Designing a Minibinder for a PaaI Family Thioesterase

An exposed strand edge offers backbone hydrogen bonds that water can satisfy as readily as a protein can. How does a binder make the exchange worthwhile, while also fitting the helix and loops next door? That is the problem posed by this site on a PaaI family thioesterase from Pseudovibrio. Every structure and outcome here is computed, and none comes from a binding experiment.

The target sequence: MSHPAFINTPSSHSGCCVCGQNVENGLALRFSASSDGTVSAPFMPSTKVQGYAGQVHGGVIATLLDGAMAQLLFFEGVEAVTAELQVRYVKPVPVEGNLSVRAKREGQRRNLHLLVAEVRSETGDVLAWAKGKFLPRGPM

The starting binder, 71 residues long: DPNVLMIMIIEVYANGQWVTIRYELTRDGLTITYEFDGEYSEELEEEVRRFFGDDFIENFFRRVYDFYNNQ

Computed backbone of the complex, before any changes:
């Protein structure tokens, strides 16, 4: 029996609509980390996440981008809350195709983590992007 | 501002212009502000609002609010 490699969803994320396995209508994406600290996941949407016909709902895209950045912080051992999220929708995100989402660190100021994320087409076009500012949960 | 829990800034290109939506969640509630780079119309505002969906916004900010209340 052969399975793709999966990264376990943390228990604090079990209700997360991006990576949580217990959330109805959740995306259940599996993120992996590269050696440079970038995290990514394949994103193969369906009509379940559709807004306008043929296009992924804008709210789903924002949730996906936020979730990707949160996953990066989790891989670094940081559990955090989103304090600021800036999202730009560049092109329609189709409900078909082999898309990807990726996140990387932009910087850090004391305990404020600065991250970016993108949804990309199969050909590498950026369809939407986000910038996020994250604050860690209390002492951990 | 210490009362601010979360800020979300959305930039959507629609009808030949950029529309910026700012959501500011405080302990007192949610404030929504629209900014149009070009001509304003009620139809454009409604189109942008439908793109993002009222239910998604409520659910997203409820999750953020619950995070602060579950600490």
């Amino acid at each position: 029996m052969s399975h793709p490699a999966f990264i376990n969803t943390p228990s604090s994320h079990s209700g997360c609509c991006v990576c949580g396995q217990n959330v109805e209508n959740g995306l259940a994406l599996r993120f992996s980390a590269s050696s440079d600290g970038t995290v990514s996941a394949p994103f193969m949407p369906s009509t379940k996440v559709q807004g306008y016909a043929g296009q992924v709902h804008g709210g789903v895209i924002a949730t996906l981008l936020d979730g990707a950045m949160a996953q990066l912080l989790f891989f670094e051992g940081v559990e955090a809350v989103t304090a600021e999220l800036q999202v730009r929708y560049v092109k329609p995100v189709p409900v078909e195709g082999n898309l990807s989402v990726r996140a990387k660190r932009e910087g850090q100021r004391r305990n404020l983590h600065l991250l970016v994320a993108e949804v990309r087409s199969e050909t590498g076009d950026v369809l939407a992007w986000a910038k996020g500012k994250f604050l860690p949960r209390g002492p951990m | 501002d210490p009362n601010v829990l979360m800020i979300m800034i959305i930039e959507v290109y629609a009808n030949g212009q950029w529309v910026t939506i700012r959501y500011e969640l405080t302990r007192d509630g949610l404030t929504i502000t629209y900014e149009f780079d070009g001509e304003y119309s009620e139809e454009l505002e409604e189109e942008v609002r439908r793109f993002f969906g009222d239910d998604f916004i409520e659910n997203f900010f409820r999750r953020v609010y619950d995070f602060y209340n579950n600490q």

At the start, the binder's first strand pairs with the target strand running from A83 to Y89. Binder F51 and F52, in the first helix, lie against target G58 and Y89, while the second helix reaches from target G59, A62 and T63 across to V81 and R137. Each variant is made from the baseline, the best design so far, and compared with it.

Problem: What does I7V/V64P do, shortening a first-strand side chain and putting proline in the second helix?

Solution: It ties with the baseline in silico and is not kept. Valine preserves the backbone hydrogen bonds to target A83 and L85 and adds contact with E84. Position 64 has no lasting target contact either way, and binder F56 leaves target T63. The strand pairing seems indifferent to which branched residue supplies it.

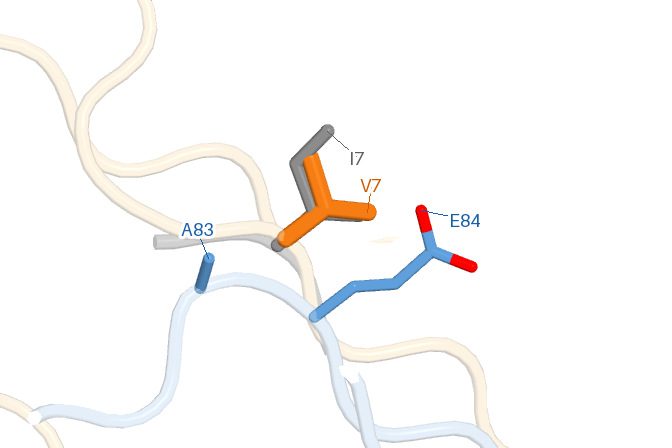
I7V beside target A83 and E84, with the old side chain gray, the new one orange and target residues blue. Throughout, dashed lines are the polar contacts of just the one model drawn; the text follows the consensus of the predictions, so the two can differ.

Problem: How does I7V/E11Y fare, with both changes in the first strand?

Solution: It outperforms the baseline in silico and replaces it. Position 11 gives up a hydrogen bond to target Q86 and a salt bridge to R88, but still lies against R88 and pairs with the V87 and Y89 backbone. V7 pairs as before, and binder F56 again leaves target T63. A ring against arginine may be worth more than a charge pair competing with water, though E11Y is not tested alone.

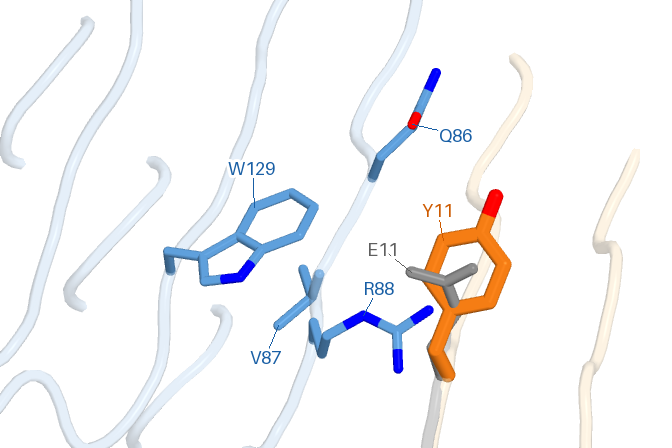
E11Y with target Q86, V87, R88 and W129.

Problem: What follows from W18M, in the second strand?

Solution: The variant underperforms in silico and is dropped. Tryptophan grazes target R88 and Y89, whereas methionine grazes only R88. The binder shifts, and its F56 trades target A62 for H57 and V60. The broad, rigid indole may help set the binder's position despite its light contact.

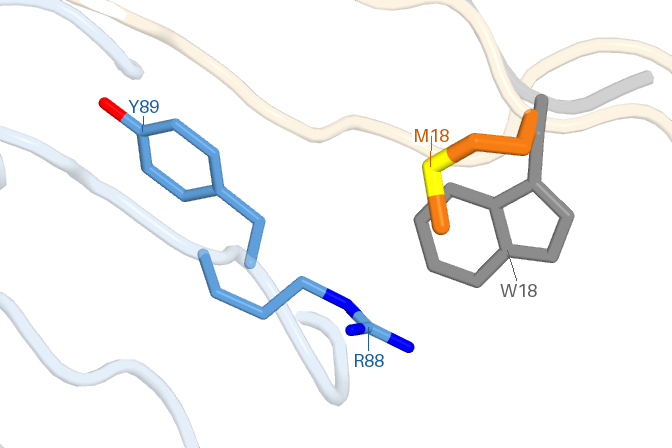
W18M near target R88 and Y89.

Problem: In the first helix, F51I exchanges a ring for a branched chain. Does that matter?

Solution: It underperforms in silico, so F51 stays. Isoleucine retains contact with target Y52 and the backbone hydrogen bond to G58, but loses the ring's packing against G58 and Y89. The binder moves, and its E47 gains a hydrogen bond to target Y52. Hydrophobicity apparently needs the right reach and shape here.

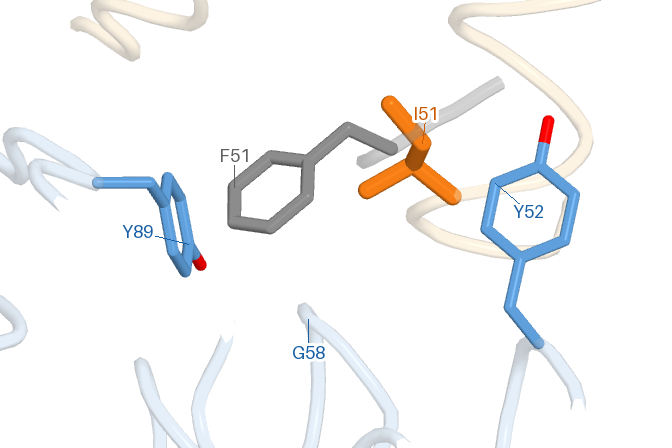
F51I with target Y52, G58 and Y89.

Problem: What about M6F/Y11R/F51H, spanning the first strand and first helix?

Solution: It underperforms by a wide margin in silico and is discarded. The binder can no longer be placed reliably, so its new contacts are unknown. In the baseline, M6 meets target T82 and A83, Y11 meets target R88, and F51 spans target Y52, G58 and Y89. Arginine might repel target R88, and histidine might be too polar, but no single change can be blamed.

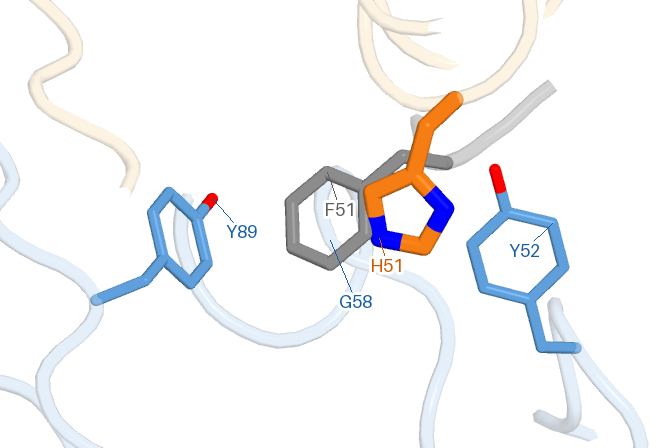
F51H with target Y52, G58 and Y89.

Problem: Y11L/F52Y removes a ring from the first strand and adds a hydroxyl to the first helix. What results?

Solution: This variant also falls far behind in silico and is dropped, with no dependable binding arrangement predicted. Binder F52 had rested against target G58 and Y89, where a hydroxyl might lack room or a partner. Leucine at 11 offers target R88 no aromatic face. Either change could be responsible.

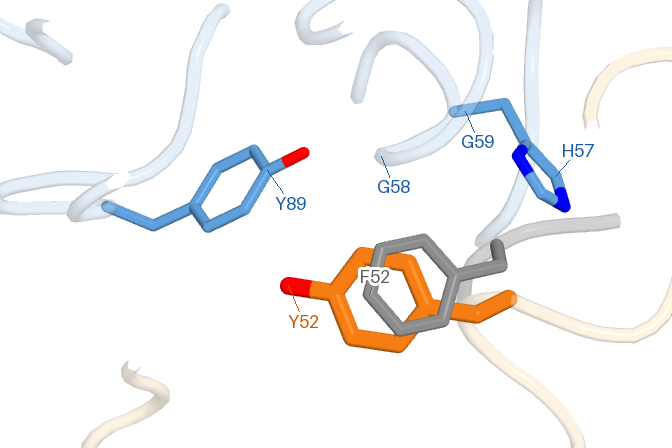
F52Y with target H57, G58, G59 and Y89.

Problem: What happens when G53H gives a loop glycine a side chain?

Solution: The variant outperforms in silico and becomes the baseline. Histidine, like glycine, only brushes target H57, but the binder resettles. Its F51 gains a backbone hydrogen bond to target H57, its F52 reaches target G59 and A62, and its F56 leaves A62. The benefit probably comes through these repositioned neighbours.

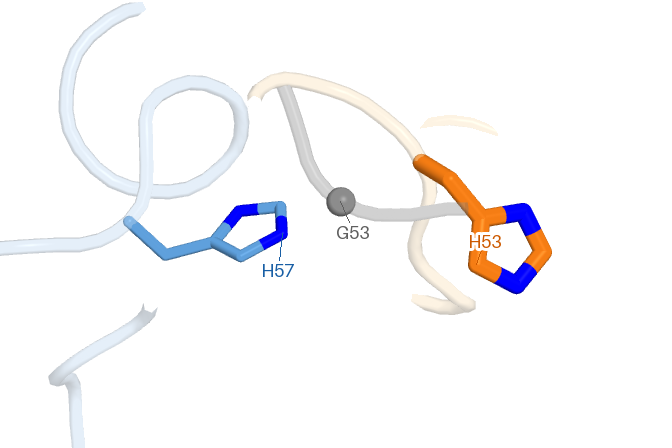
G53H beside target H57.

Problem: How does Y40K/D55Y compare, changing a loop and the second helix?

Solution: It underperforms in silico and is set aside. Position 40 stays off the interface, while Y55 makes new contacts with target H57, G59 and V60. The binder shifts, however, and despite other gains its F51 loses both packing and a backbone hydrogen bond with target G58. New contacts may cost more than they bring when they displace an existing anchor.

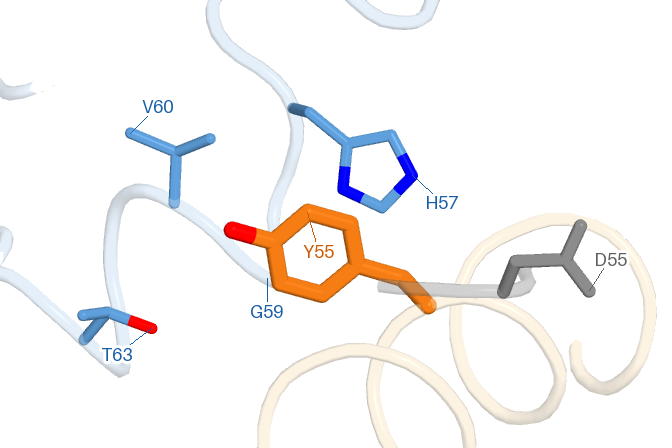
D55Y with target H57, G59, V60 and T63, the old binder superimposed on the new pose.

Problem: What does W18F/E45A/R49K do, altering the second strand and first helix?

Solution: In silico it underperforms heavily, and the baseline stands. Phenylalanine still lies against target R88, position 45 loses only a glancing contact with target M1, and position 49 remains without a steady partner. The contacts do not explain so large a drop.

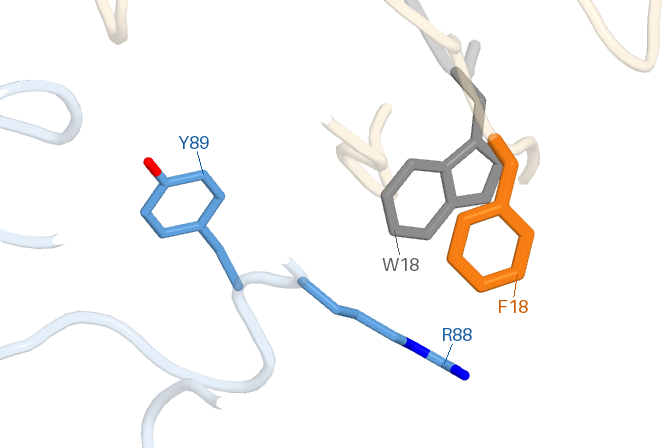
W18F near target R88 and Y89.

Problem: V7I restores the starting residue in the first strand. What is the effect?

Solution: The two designs are level in silico, and V7 remains. Both residues form backbone hydrogen bonds with target A83 and L85. This suggests that E11Y supplied the earlier gain from I7V/E11Y.

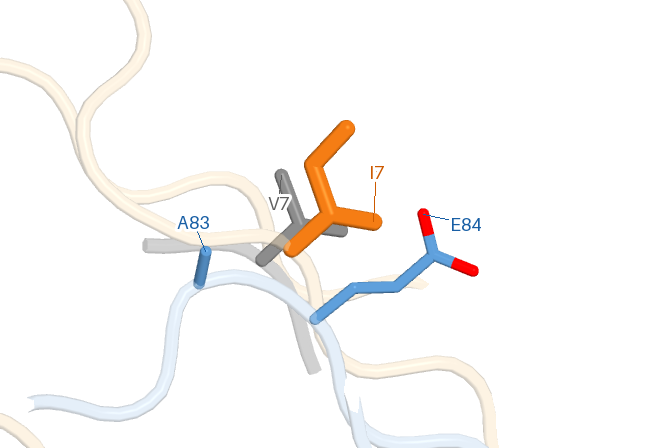
V7I beside target A83 and E84.

Problem: I10A/N15E trims a first-strand side chain and adds a charge to a loop. Which way does it go?

Solution: It outperforms in silico, and both changes carry forward. Isoleucine had sat against target V87 and Y89, which alanine hardly reaches. Position 15 has no stable target contact before or after, and binder F52 loses target G59. These contacts leave the gain unexplained, and neither change is isolated.

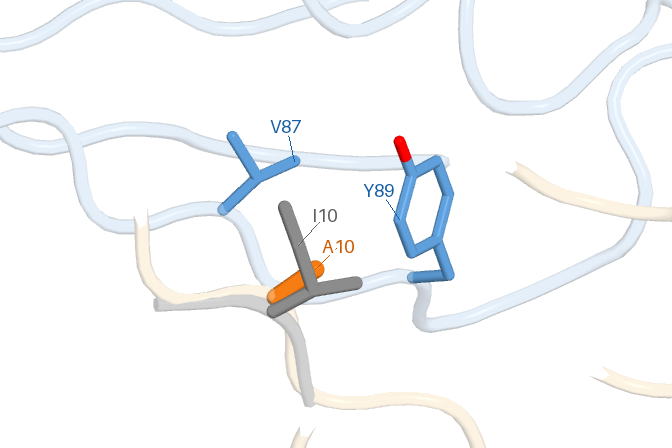
I10A with target V87 and Y89.

Problem: What comes of E47R/R63Y, one change in each helix?

Solution: The result is a draw in silico, and neither is adopted. R47 keeps the backbone hydrogen bond to target Y52 and adds packing there, while position 63 makes no persistent contact. A bond involving the backbone plausibly survives because it depends little on side-chain charge.

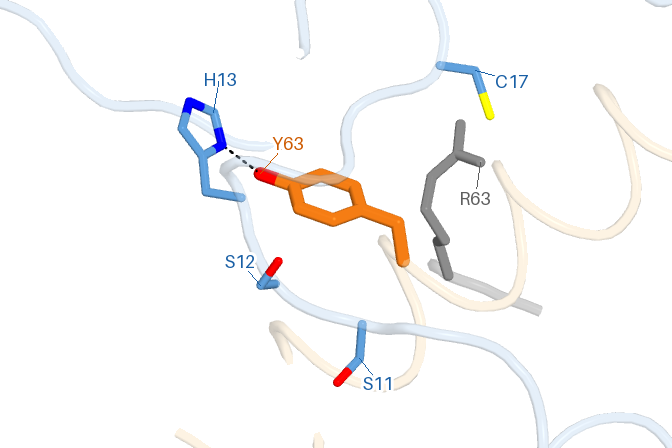
R63Y with target S11, S12, H13 and C17.

Problem: V7R/R50T adds an arginine to the first strand and removes one from the first helix. How does it compare?

Solution: It matches the baseline in silico and is not retained. R7 still pairs with target A83 and L85, and T50 keeps the backbone hydrogen bond to target H57. Added contacts, including binder T50 with target Y52 and binder F60 with target L85, bring no net advantage.

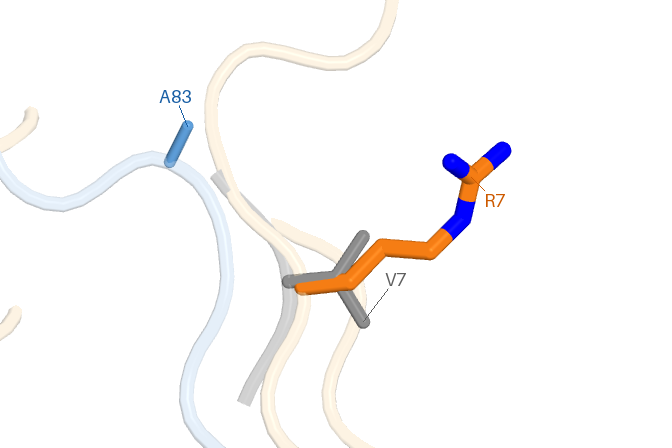
V7R beside target A83.

Problem: And D54S/F67W, with a smaller loop residue and a larger ring in the second helix?

Solution: Performance in silico is about the same, so the baseline holds. Serine touches target H57 but lacks aspartate's hydrogen bonds to H57 and the V60 backbone, and its contact with G59. Tryptophan meets target V81 and R137 as phenylalanine does. Gains elsewhere, such as a backbone hydrogen bond from binder H53 to target H57, may offset the losses.

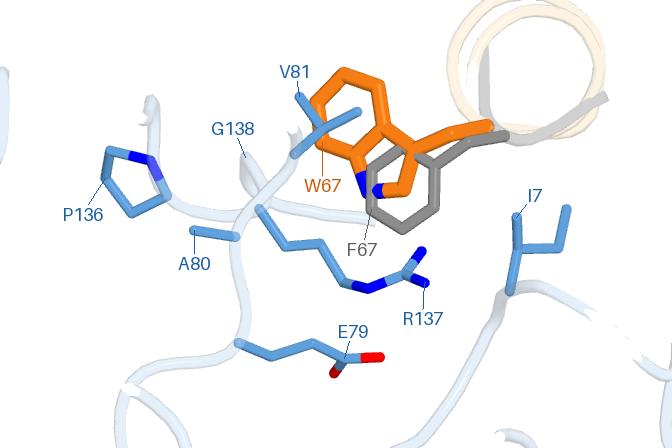
F67W with target residues including V81, P136, R137 and G138.

Problem: What if F51V/F67I puts a branched chain in place of a ring in each helix?

Solution: The variant underperforms in silico and is dropped. I67 keeps contact with target V81 and R137. V51 retains its backbone hydrogen bonds and contact with target Y52, but no longer fits against G58 and Y89. The resemblance to F51I points toward position 51, although F67I may contribute.

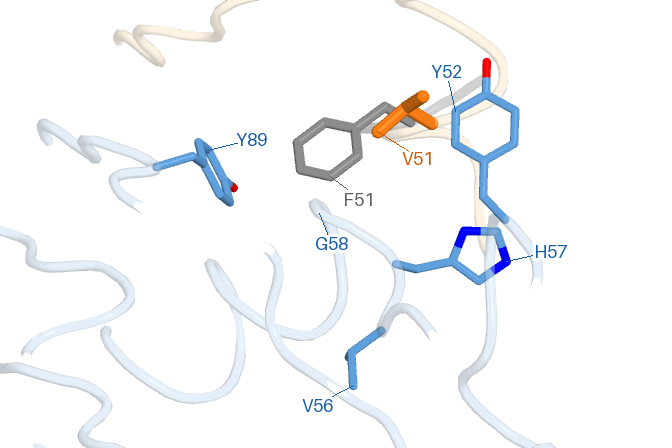
F51V with target Y52, V56, H57, G58 and Y89.

Problem: L5Y/F60N/F67Y brings polar groups to the first strand and second helix. What is the outcome?

Solution: It outperforms in silico, giving a new baseline. Y67 keeps the ring contacts with target V81 and R137 and adds a hydrogen bond to the G138 backbone. Y5 skims target T82 as well as A83. N60 only grazes target D66, where phenylalanine had rested on D66 and T82, and binder M6 loses target A83. The new hydrogen bond is a plausible contributor, but the credit belongs to the set.

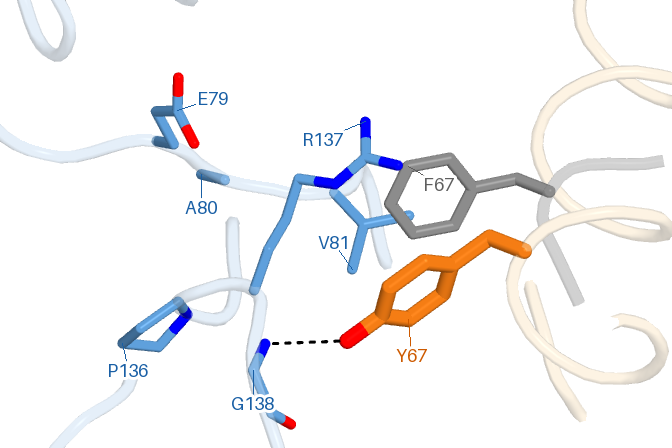
F67Y with target E79, A80, V81, P136, R137 and G138.

Problem: How does A10G/E47D/R50I fare, in the first strand and first helix?

Solution: It underperforms severely in silico and is discarded, its placement too uncertain to assign contacts. In the baseline, A10 lightly touches target V87 and Y89, while binder E47 and R50 make backbone hydrogen bonds to target Y52 and H57, respectively. Glycine may loosen the strand, and aspartate and isoleucine favor helices less than the residues they replace, but the cause is unresolved.

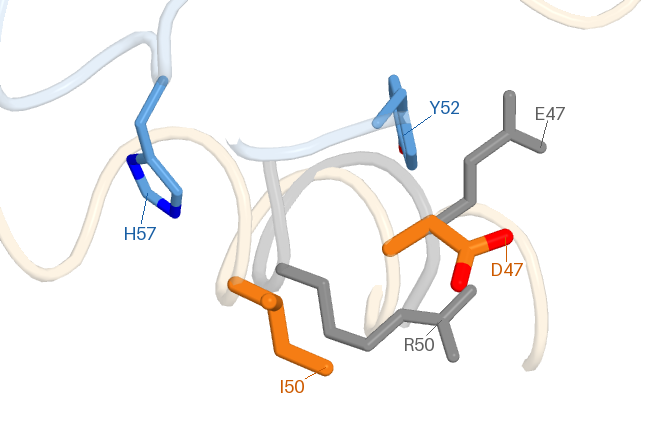
E47D/R50I with target Y52 and H57, the variant superimposed on the earlier design's pose.

Problem: What does R50P/F56A do, with proline in the first helix and alanine in the second?

Solution: This variant greatly underperforms in silico and is not kept. P50 touches target Y52 but loses the backbone hydrogen bond to H57. A56 still meets target V60 and trades packing against T63 for a backbone hydrogen bond. Meanwhile, binder F51 loses contact with target Y52 and its hydrogen bonds to H57 and G58. Proline may distort the neighbouring backbone, though removing the ring at 56 could also matter.

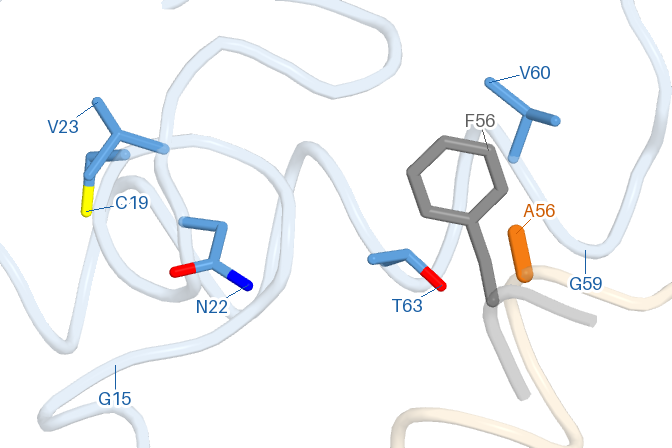
F56A with target residues including G59, V60 and T63.

The best design carries L5Y/I7V/I10A/E11Y/N15E/G53H/F60N/F67Y. It far outperforms the start in silico, and its interface is predicted with confidence.

Its sequence: DPNVYMVMIAYVYAEGQWVTIRYELTRDGLTITYEFDGEYSEELEEEVRRFFHDDFIENNFRRVYDYYNNQ

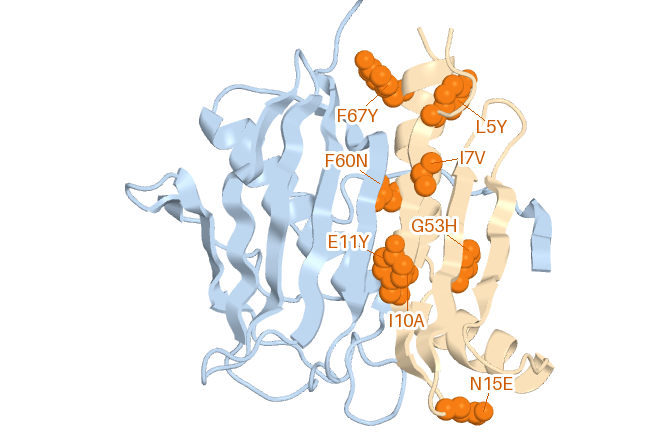
The whole final complex, with the target pale blue, the binder pale orange and side chains that differ from the start as orange spheres.

What, then, does this target want? The predictions favor a binder strand whose positions 7, 9 and 11 pair with the backbone of target A83, L85, V87 and Y89. Binder position 7 accepts valine, isoleucine or arginine, and alanine suffices at 10. Beside target R88, the favored binder residues are tyrosine at 11 and tryptophan at 18, with no need for the original salt bridge.

The predictions also favor phenylalanine at binder position 51, spanning target Y52, G58 and Y89 while its backbone bonds to H57 and G58. In the best design, binder F52 and F56 add hydrophobic contact with the target helix, and binder H53 appears to help seat this region. At the far end, binder Y67 offers a ring to target V81 and R137 and a hydrogen bond to G138.

The predictions argue against branched aliphatic residues at binder position 51, smaller replacements for W18, and changes that pull F51 away from target G58. Glycine at 10, proline at 50 and tyrosine at 52 also deserve caution, though each appears only alongside other changes. For predicted binding, preserving the strand pairing and the fit of F51 seems to matter more than adding contacts.